The binder covers a largely hydrophobic surface of an SCP2 domain-containing protein from Bacillota, formed mainly by a helix near the target's N terminus and by a helix and tail at its C terminus. All structures and effects described here are computed, with the predicted interface serving as the basis for comparison, and none is measured.

Target sequence: MRRLKALGVRVLLWFLGRGACACARLDSRVAAEVAGWAEGQRLCLRIGSAGPAMALAKEGGRLRFLGLRTVPEADLVIHFKHLEGALPVFLGQQSIAGAYAQRRMTLRGDLTFAMSVVRVLLITEAYLFPGIITRRIMQRVPRREVSMGRVYLRTLLPT

Starting binder, an 88-residue minibinder: SKIGAIIAKNALKLALMLVSVKDKEEKKITEKAIKKAEKKEKASDAIEVAIDNLEYLVKYYKKKGDKELEAYLKIILNMVKEVLKELQ

Predicted complex (target, then binder):
Amino acid sequence: MRRLKALGVRVLLWFLGRGACACARLDSRVAAEVAGWAEGQRLCLRIGSAGPAMALAKEGGRLRFLGLRTVPEADLVIHFKHLEGALPVFLGQQSIAGAYAQRRMTLRGDLTFAMSVVRVLLITEAYLFPGIITRRIMQRVPRREVSMGRVYLRTLLPT
Amino acid sequence: SKIGAIIAKNALKLALMLVSVKDKEEKKITEKAIKKAEKKEKASDAIEVAIDNLEYLVKYYKKKGDKELEAYLKIILNMVKEVLKELQ
């Protein structure tokens, strides 16, 4: 069932990428992080050598979802070694910060940009997962400034 | 409304991505749900079409014992349910 796992992760990466864009509109901390990025900065999250991926960029002062793909010349690459190592993160069983600390993934790119992106993704995860789950996997769960439903609503709308 | 149809359509397209590799009939049912949601005047009604279809799919794959697909579809379902709560 490796093909189904890859499709499942594509769905979860869609949520994560679109959710981050929604949080950039709705959460002041995410907005502040993106405001500090250089225009045109790109990041890519990818799994394995040819597995699922998603990409984001700062374009027009906003965070834009580039799709479920890799992009050339990304300023940051977040790389999970294996699909099976990535699934717990995307199923809400482990935080992105926890996965980095446990060496389930690597970061390639400018460290300041990487840490800003990690903070954005951590806040996004806090919106996307139920509070009972986030309290189990995050020692310091970011406070939601707006409802989970508002983030989901924006996630499902055009960017 | 257009906003409700967009919400329902995007949620159902995620489900469509998953079921299309497994079952042609469930693909067709989901495609019909997208068209049905597009016809609804109220956003909540369009979203309820998406919820109804997602609940059917979750039940279908639970009965088939496909735990992995059931889990992915439940994530989509829970997201859409939270959106409906926000609109009410």

The binder meets this surface chiefly through helices 1 and 4. Edited positions always belong to the binder. Each variant is built on and compared with the baseline, the best design up to that point.

With Ile7→Tyr + Asp66→Met applied, predicted binding is greatly reduced. Ile7 in helix 1 rests against target Leu153, Leu156 and Leu157, whereas loop residue Asp66 only grazes target Leu4. A large, polar-tipped ring may suit the leucine patch poorly, but the variant cannot be placed reliably, leaving the cause open.

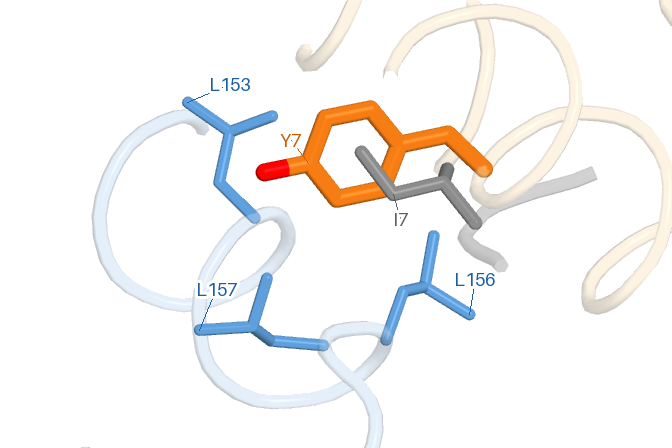
Ile7→Tyr beside target Leu153, Leu156 and Leu157, with the old side chain in gray, the new one in orange and target residues in blue. These views use one predicted model apiece and draw its polar contacts as dashes; the description keeps to bonds found in a majority of the models.

Modelled engagement by the Ile6→Trp + Asp66→Tyr + Leu69→Ile + Tyr72→Phe variant wanes sharply. In the baseline, Ile6 touches target Pro158, Leu69 meets target Leu4, and Tyr72 lies against target Leu4, Gly8 and Leu91. The edits add aromatic bulk and remove the Tyr72 hydroxyl, but no dependable complex emerges to show which matters.

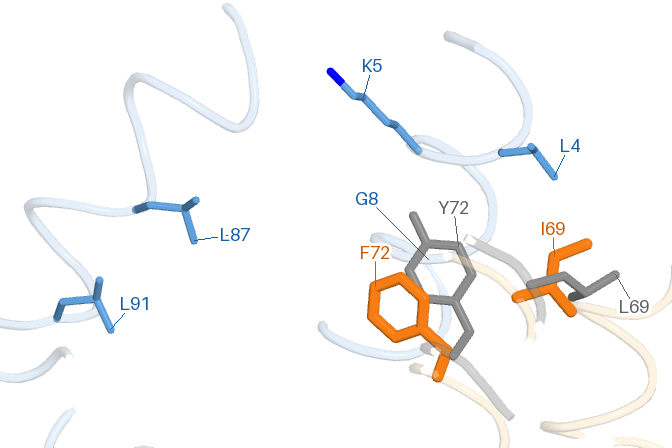
Tyr72→Phe and Leu69→Ile near target Leu4, Gly8 and Leu91.

For Leu14→Pro + Ser44→Thr, computed binding improves over the baseline. Pro14 keeps the leucine's contacts with target Trp14 and Phe15 and adds target Val11. Binder Asn10 and Met17 also gain target Trp14, although helix 4 gives up some packing. Proline usually strains a helix, but here its compact ring may let helix 1 settle closer. Position 44 makes no stable contact, though a contribution cannot be excluded. Both edits are carried forward.

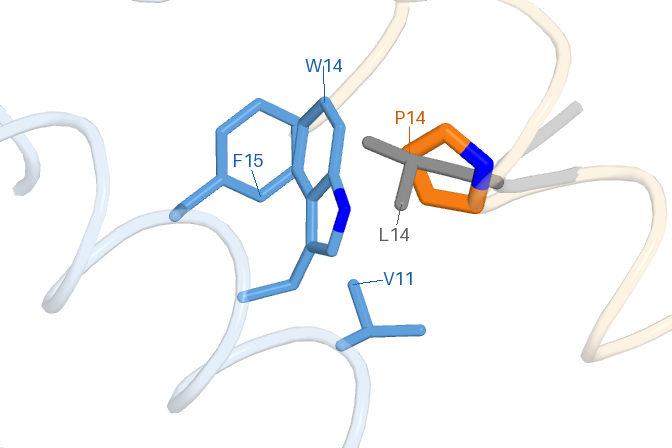
Leu14→Pro beside target Val11, Trp14 and Phe15.

The Ile7→Leu + Val83→Leu variant is expected to bind far worse. Leu7 reaches the same target leucines as Ile7, while Leu83 in helix 4 keeps target Leu153 but loses target Tyr152. Binder Asn10, Pro14 and Met17 all lose target Trp14, suggesting that modest changes in side-chain shape can shift the seating of helix 1.

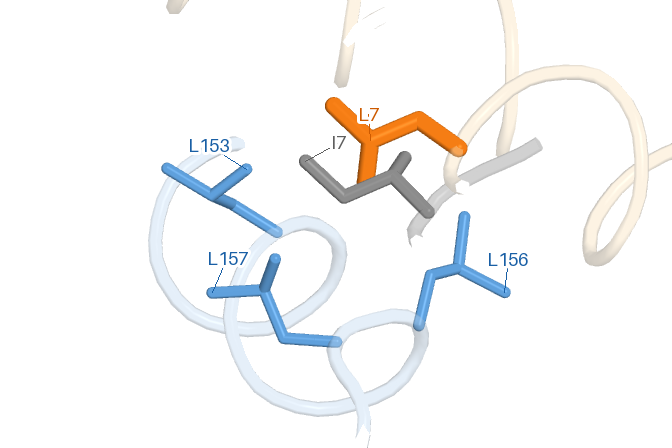
Ile7→Leu beside target Leu153, Leu156 and Leu157.

With Ile7→Tyr + Met79→Gly applied, predicted binding falls steeply. Tyr7 retains the leucine patch, but where Met79 lies against target Phe15, Phe129 and Tyr152, glycine scarcely reaches Tyr152. Binder Asn10 and Pro14 also lose target Trp14. Removing the methionine plausibly leaves a hydrophobic gap and loosens helix 4, though the tyrosine may share responsibility.

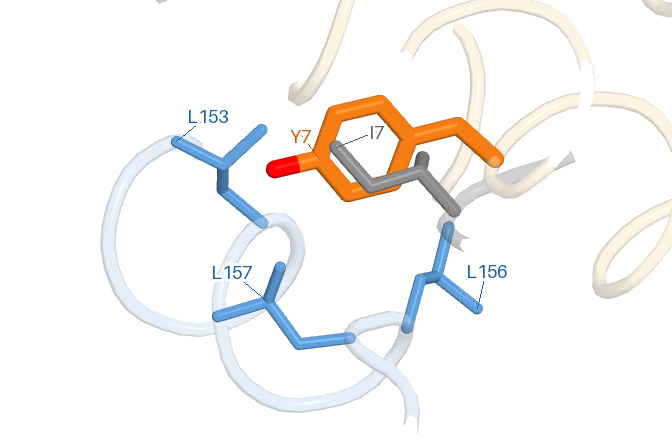
Ile7→Tyr near target Leu153, Leu156 and Leu157.

Computed engagement by the Asn10→Thr + Glu86→Asp variant drops substantially. Thr10 still touches target Trp14 and Leu156 but lacks the asparagine's hydrogen bond to the Leu156 backbone, and binder Pro14 and Met17 lose target Trp14. Asp86 preserves the glutamate's contacts, including a hydrogen bond to target Ser147, so position 10 is the likelier cause.

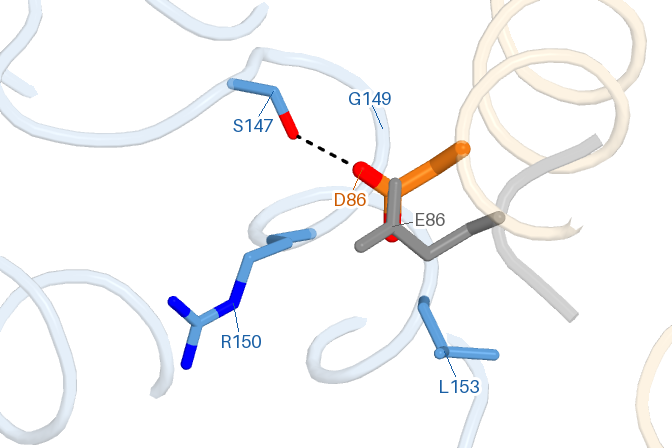
Glu86→Asp beside target Ser147, Gly149 and Arg150.

For Ile7→Thr + Ile75→Met + Glu82→Tyr + Val83→Asp, modelled binding deteriorates severely, and no reliable arrangement is found. In the baseline, Ile75 has no persistent contact, Glu82 touches target Tyr152, and Val83 sits against target Tyr152 and Leu153. Putting a hydroxyl at position 7 and a charge at 83, both facing nonpolar surface, is probably costly.

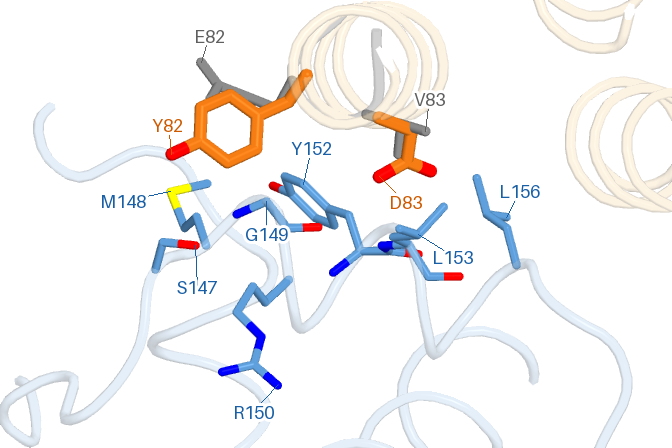
Val83→Asp and Glu82→Tyr near target Tyr152 and Leu153.

The Val83→Pro + Glu86→Asp variant is predicted to bind much more weakly. Its placement is uncertain, so new contacts cannot be read. Proline at 83 removes a backbone hydrogen-bond donor and may distort helix 4 where it meets target Tyr152 and Leu153, while aspartate shortens the side chain facing target Arg150.

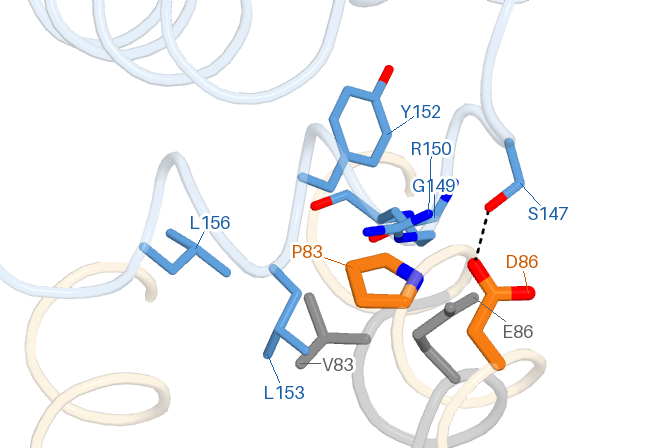
Val83→Pro and Glu86→Asp near target Ser147, Arg150, Tyr152 and Leu153.

With Ile6→Thr + Val21→Ala + Leu69→Arg + Leu87→Ile applied, predicted binding is enhanced. Thr6 still touches target Pro158, and Ile87 keeps target Leu153. Arg69 exchanges a marginal contact with target Leu4 for packing on target Leu7, presumably through its aliphatic stem. Ala21 gives up target Arg3 and Leu7, and binder Glu86 loses its hydrogen bond to target Ser147. The contacts do not clearly explain the gain, and all four edits enter the baseline together.

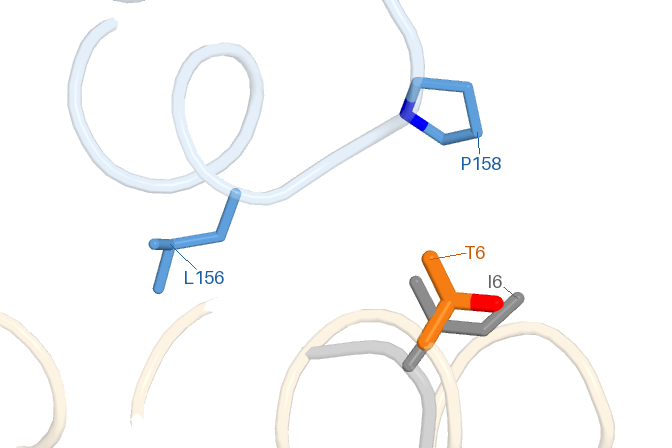
Ile6→Thr near target Leu156 and Pro158.

Modelled engagement by the Leu18→Met + Tyr72→Pro variant wanes. Met18 in helix 1 keeps target Leu7 and Val11 and adds target Gly8, whereas Pro72 barely reaches the Gly8 that tyrosine covers. Glycine leaves room for a broad ring, so losing that cover, perhaps with distortion of helix 4, is a reasonable explanation.

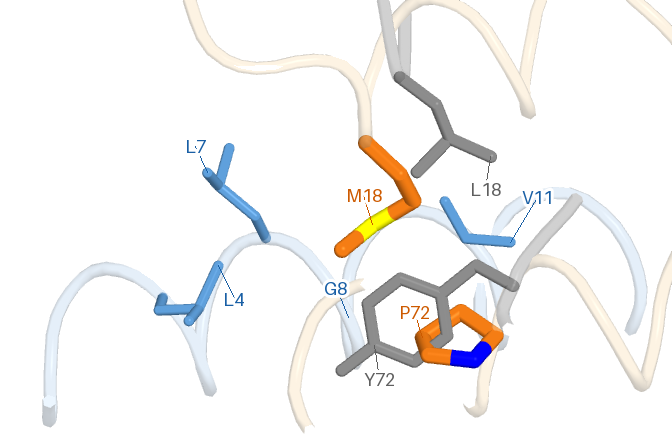
Leu18→Met and Tyr72→Pro near target Leu7, Gly8 and Val11.

For Ile3→Phe + Ala11→Glu + Glu68→Phe + Glu86→Gln, computed binding deteriorates sharply, with no trustworthy complex. Baseline Ile3 and Ala11 only brush target Leu157 and Leu156, respectively. The edits remove the Glu68 salt bridge to target Lys5, neutralize position 86 beside target Arg150 and introduce a charge near Leu156, any of which could contribute.

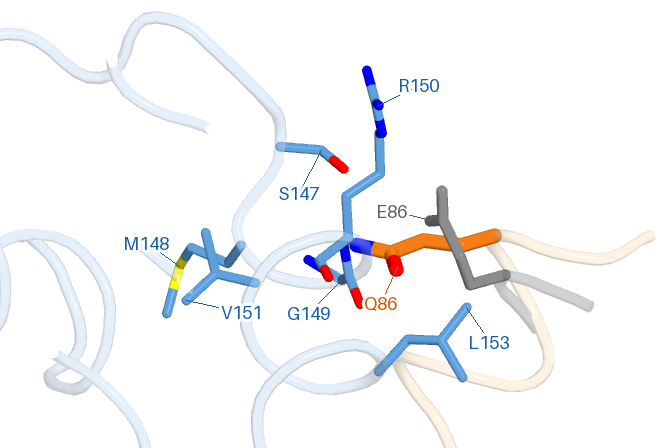
Glu86→Gln near target Ser147, Gly149 and Arg150, with the variant overlaid on the baseline pose.

The Ile7→Val + Glu48→Lys variant is expected to bind about as well as the baseline. Val7 keeps target Leu156 and Leu157 but loses Leu153, and binder Glu86 regains its hydrogen bond to target Ser147. Position 48 in helix 3 has no lasting contact. Valine shares isoleucine's β-branched, nonpolar character, which may explain the tolerance. Neither edit is carried forward.

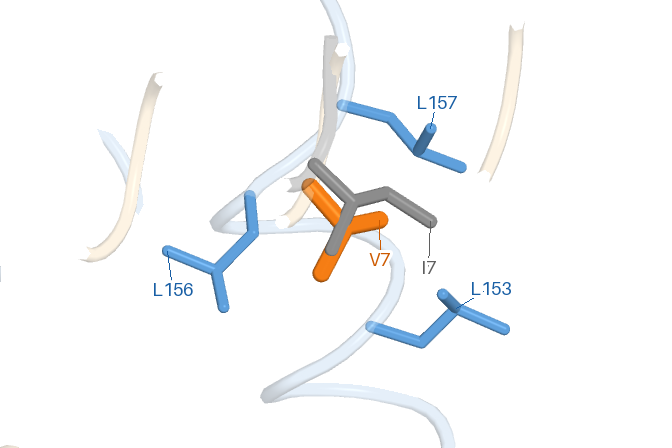
Ile7→Val beside target Leu153, Leu156 and Leu157.

With Thr6→Ile + Pro14→Ala + Val49→Ile + Arg69→Leu applied, predicted binding is greatly reduced. Ala14 keeps target Trp14 and Phe15 but loses Val11, and Leu69 lacks the arginine's contact with target Leu7. Ile6 adds target Leu157, and position 49 stays off the interface. Thinner packing on the target's N-terminal helix may outweigh the gain at its tail.

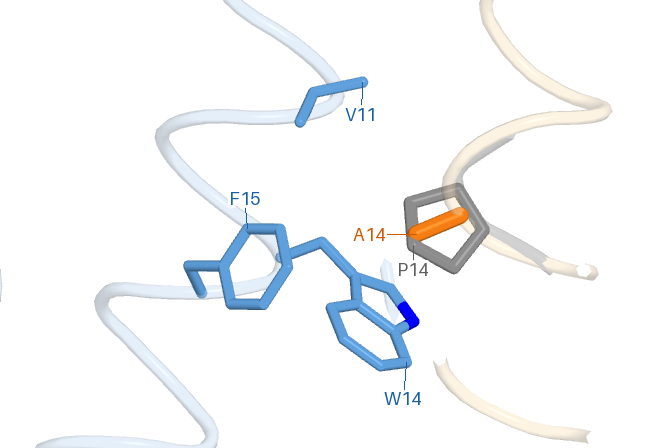
Pro14→Ala beside target Val11, Trp14 and Phe15.

Computed engagement by the Ile7→Leu + Asn10→Tyr + Leu18→Val + Glu82→Asp variant falls markedly, and its position on the target is unresolved. Tyrosine is unlikely to reproduce the Asn10 hydrogen bond to target Leu156. The shorter side chains at 18 and 82 may also withdraw from target Leu7 and Val11 and from target Tyr152, respectively.

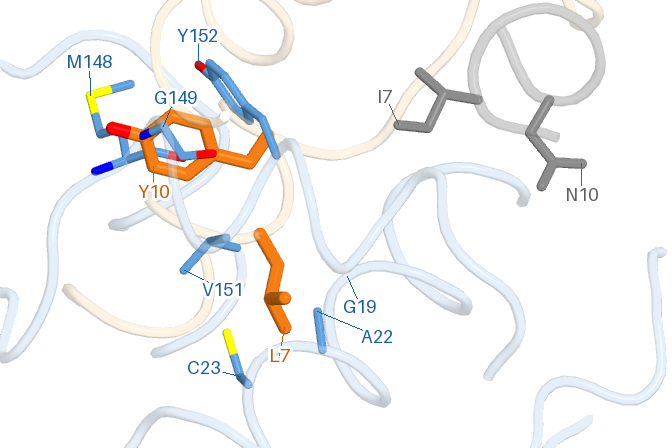
Asn10→Tyr and Ile7→Leu, with the variant overlaid on the baseline pose and target Gly19, Ala22, Cys23 and Tyr152 drawn.

For Leu18→Glu + Glu86→Trp, modelled binding deteriorates heavily, leaving no credible placement. Glutamate would bring a charge against target Leu7 and Val11, where leucine offers a hydrophobic match. Tryptophan would replace a flexible acid with a bulky ring beside target Gly149 and Arg150. Either could be disruptive.

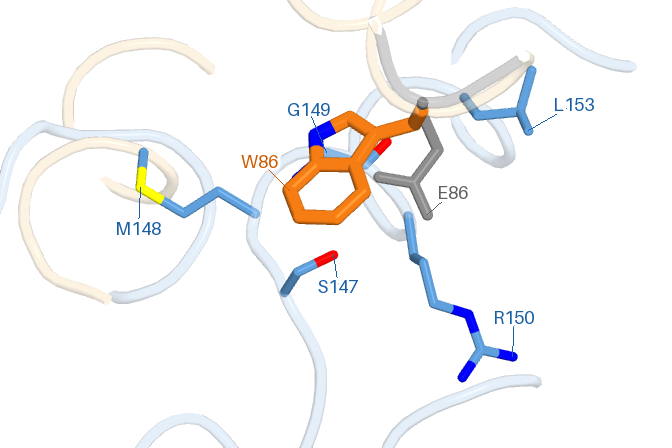
Glu86→Trp near target Ser147, Gly149 and Arg150, with the variant superimposed on the baseline pose.

The Ile3→Phe + Thr6→Ile + Met17→Trp + Ile76→Trp variant is predicted to bind far worse. Phe3 now rests on target Leu157, and Ile6 keeps target Pro158. Binder Trp17 retains target Val11, Trp14 and Leu68 but loses Arg10. Binder Trp76 adds target Trp14 to its Phe15 contact, while binder Pro14 loses Phe15. The large rings may crowd this region despite the added contacts.

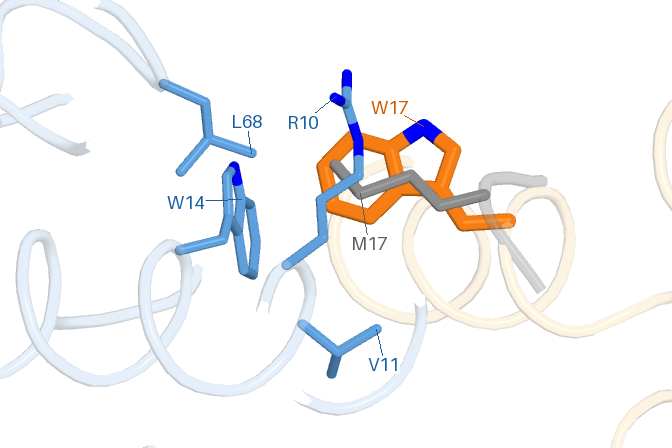
Met17→Trp beside target Arg10, Val11, Trp14 and Leu68.

With Leu18→Arg + Glu86→Tyr applied, expected binding is strongly reduced, and no reliable complex forms in the model. As with glutamate, a charge at 18 probably suits target Leu7 and Val11 poorly. However, both charged variants also replace Glu86 with an aromatic residue, so the effects cannot be separated.

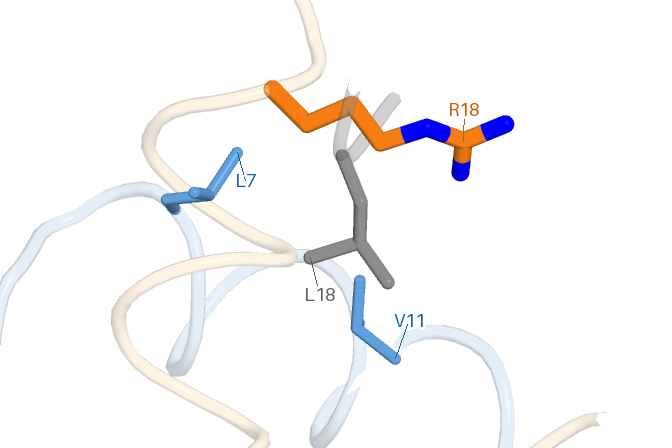
Leu18→Arg near target Leu7 and Val11, with the variant overlaid on the baseline pose.

The best design overall carries Ile6→Thr + Leu14→Pro + Val21→Ala + Ser44→Thr + Leu69→Arg + Leu87→Ile. It is predicted to bind far better than the starting binder, with a confidently modelled interface.

Final sequence: SKIGATIAKNALKPALMLVSAKDKEEKKITEKAIKKAEKKEKATDAIEVAIDNLEYLVKYYKKKGDKEREAYLKIILNMVKEVLKEIQ

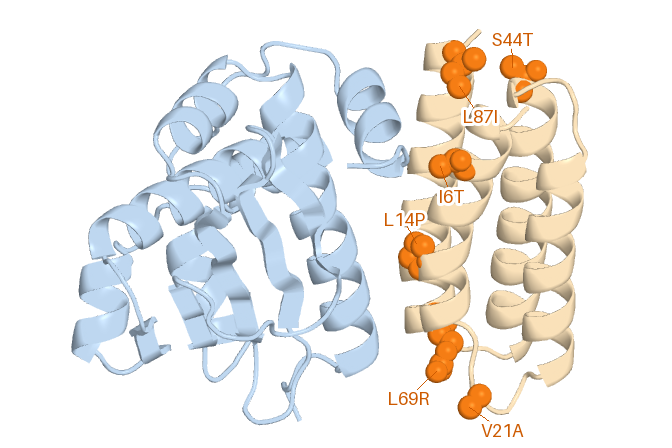
The final complex, with the target in pale blue, the binder in pale orange and side chains that differ from the start as orange spheres.

For this target, the predictions favor closely fitted hydrophobic packing with selected polar contacts, although every variant combines edits and individual preferences remain inferences. In helix 1, they favor isoleucine or valine at 7 against the target's C-terminal leucines, and Asn10 bonded to the target Leu156 backbone. Compact Pro14 and flexible Met17 fit around target Val11 and Trp14, with nonpolar Leu18 against target Leu7 and Val11.

In helix 4, they favor acidic Glu68 opposite target Lys5, long Arg69 along target Leu7 and aromatic Tyr72 over target Gly8. Aliphatic Ile76, Met79, Val83 and Ile87 cover target Phe15, Tyr152 and Leu153. Glu86 is best retained beside target Arg150, although its hydrogen bond to Ser147 appears dispensable. The predictions argue against charges at 18 or 83, added aromatic bulk at 7, 10, 17, 76 or 86, proline or glycine at the tested positions of helix 4, and edits that draw helix 1 away from target Trp14.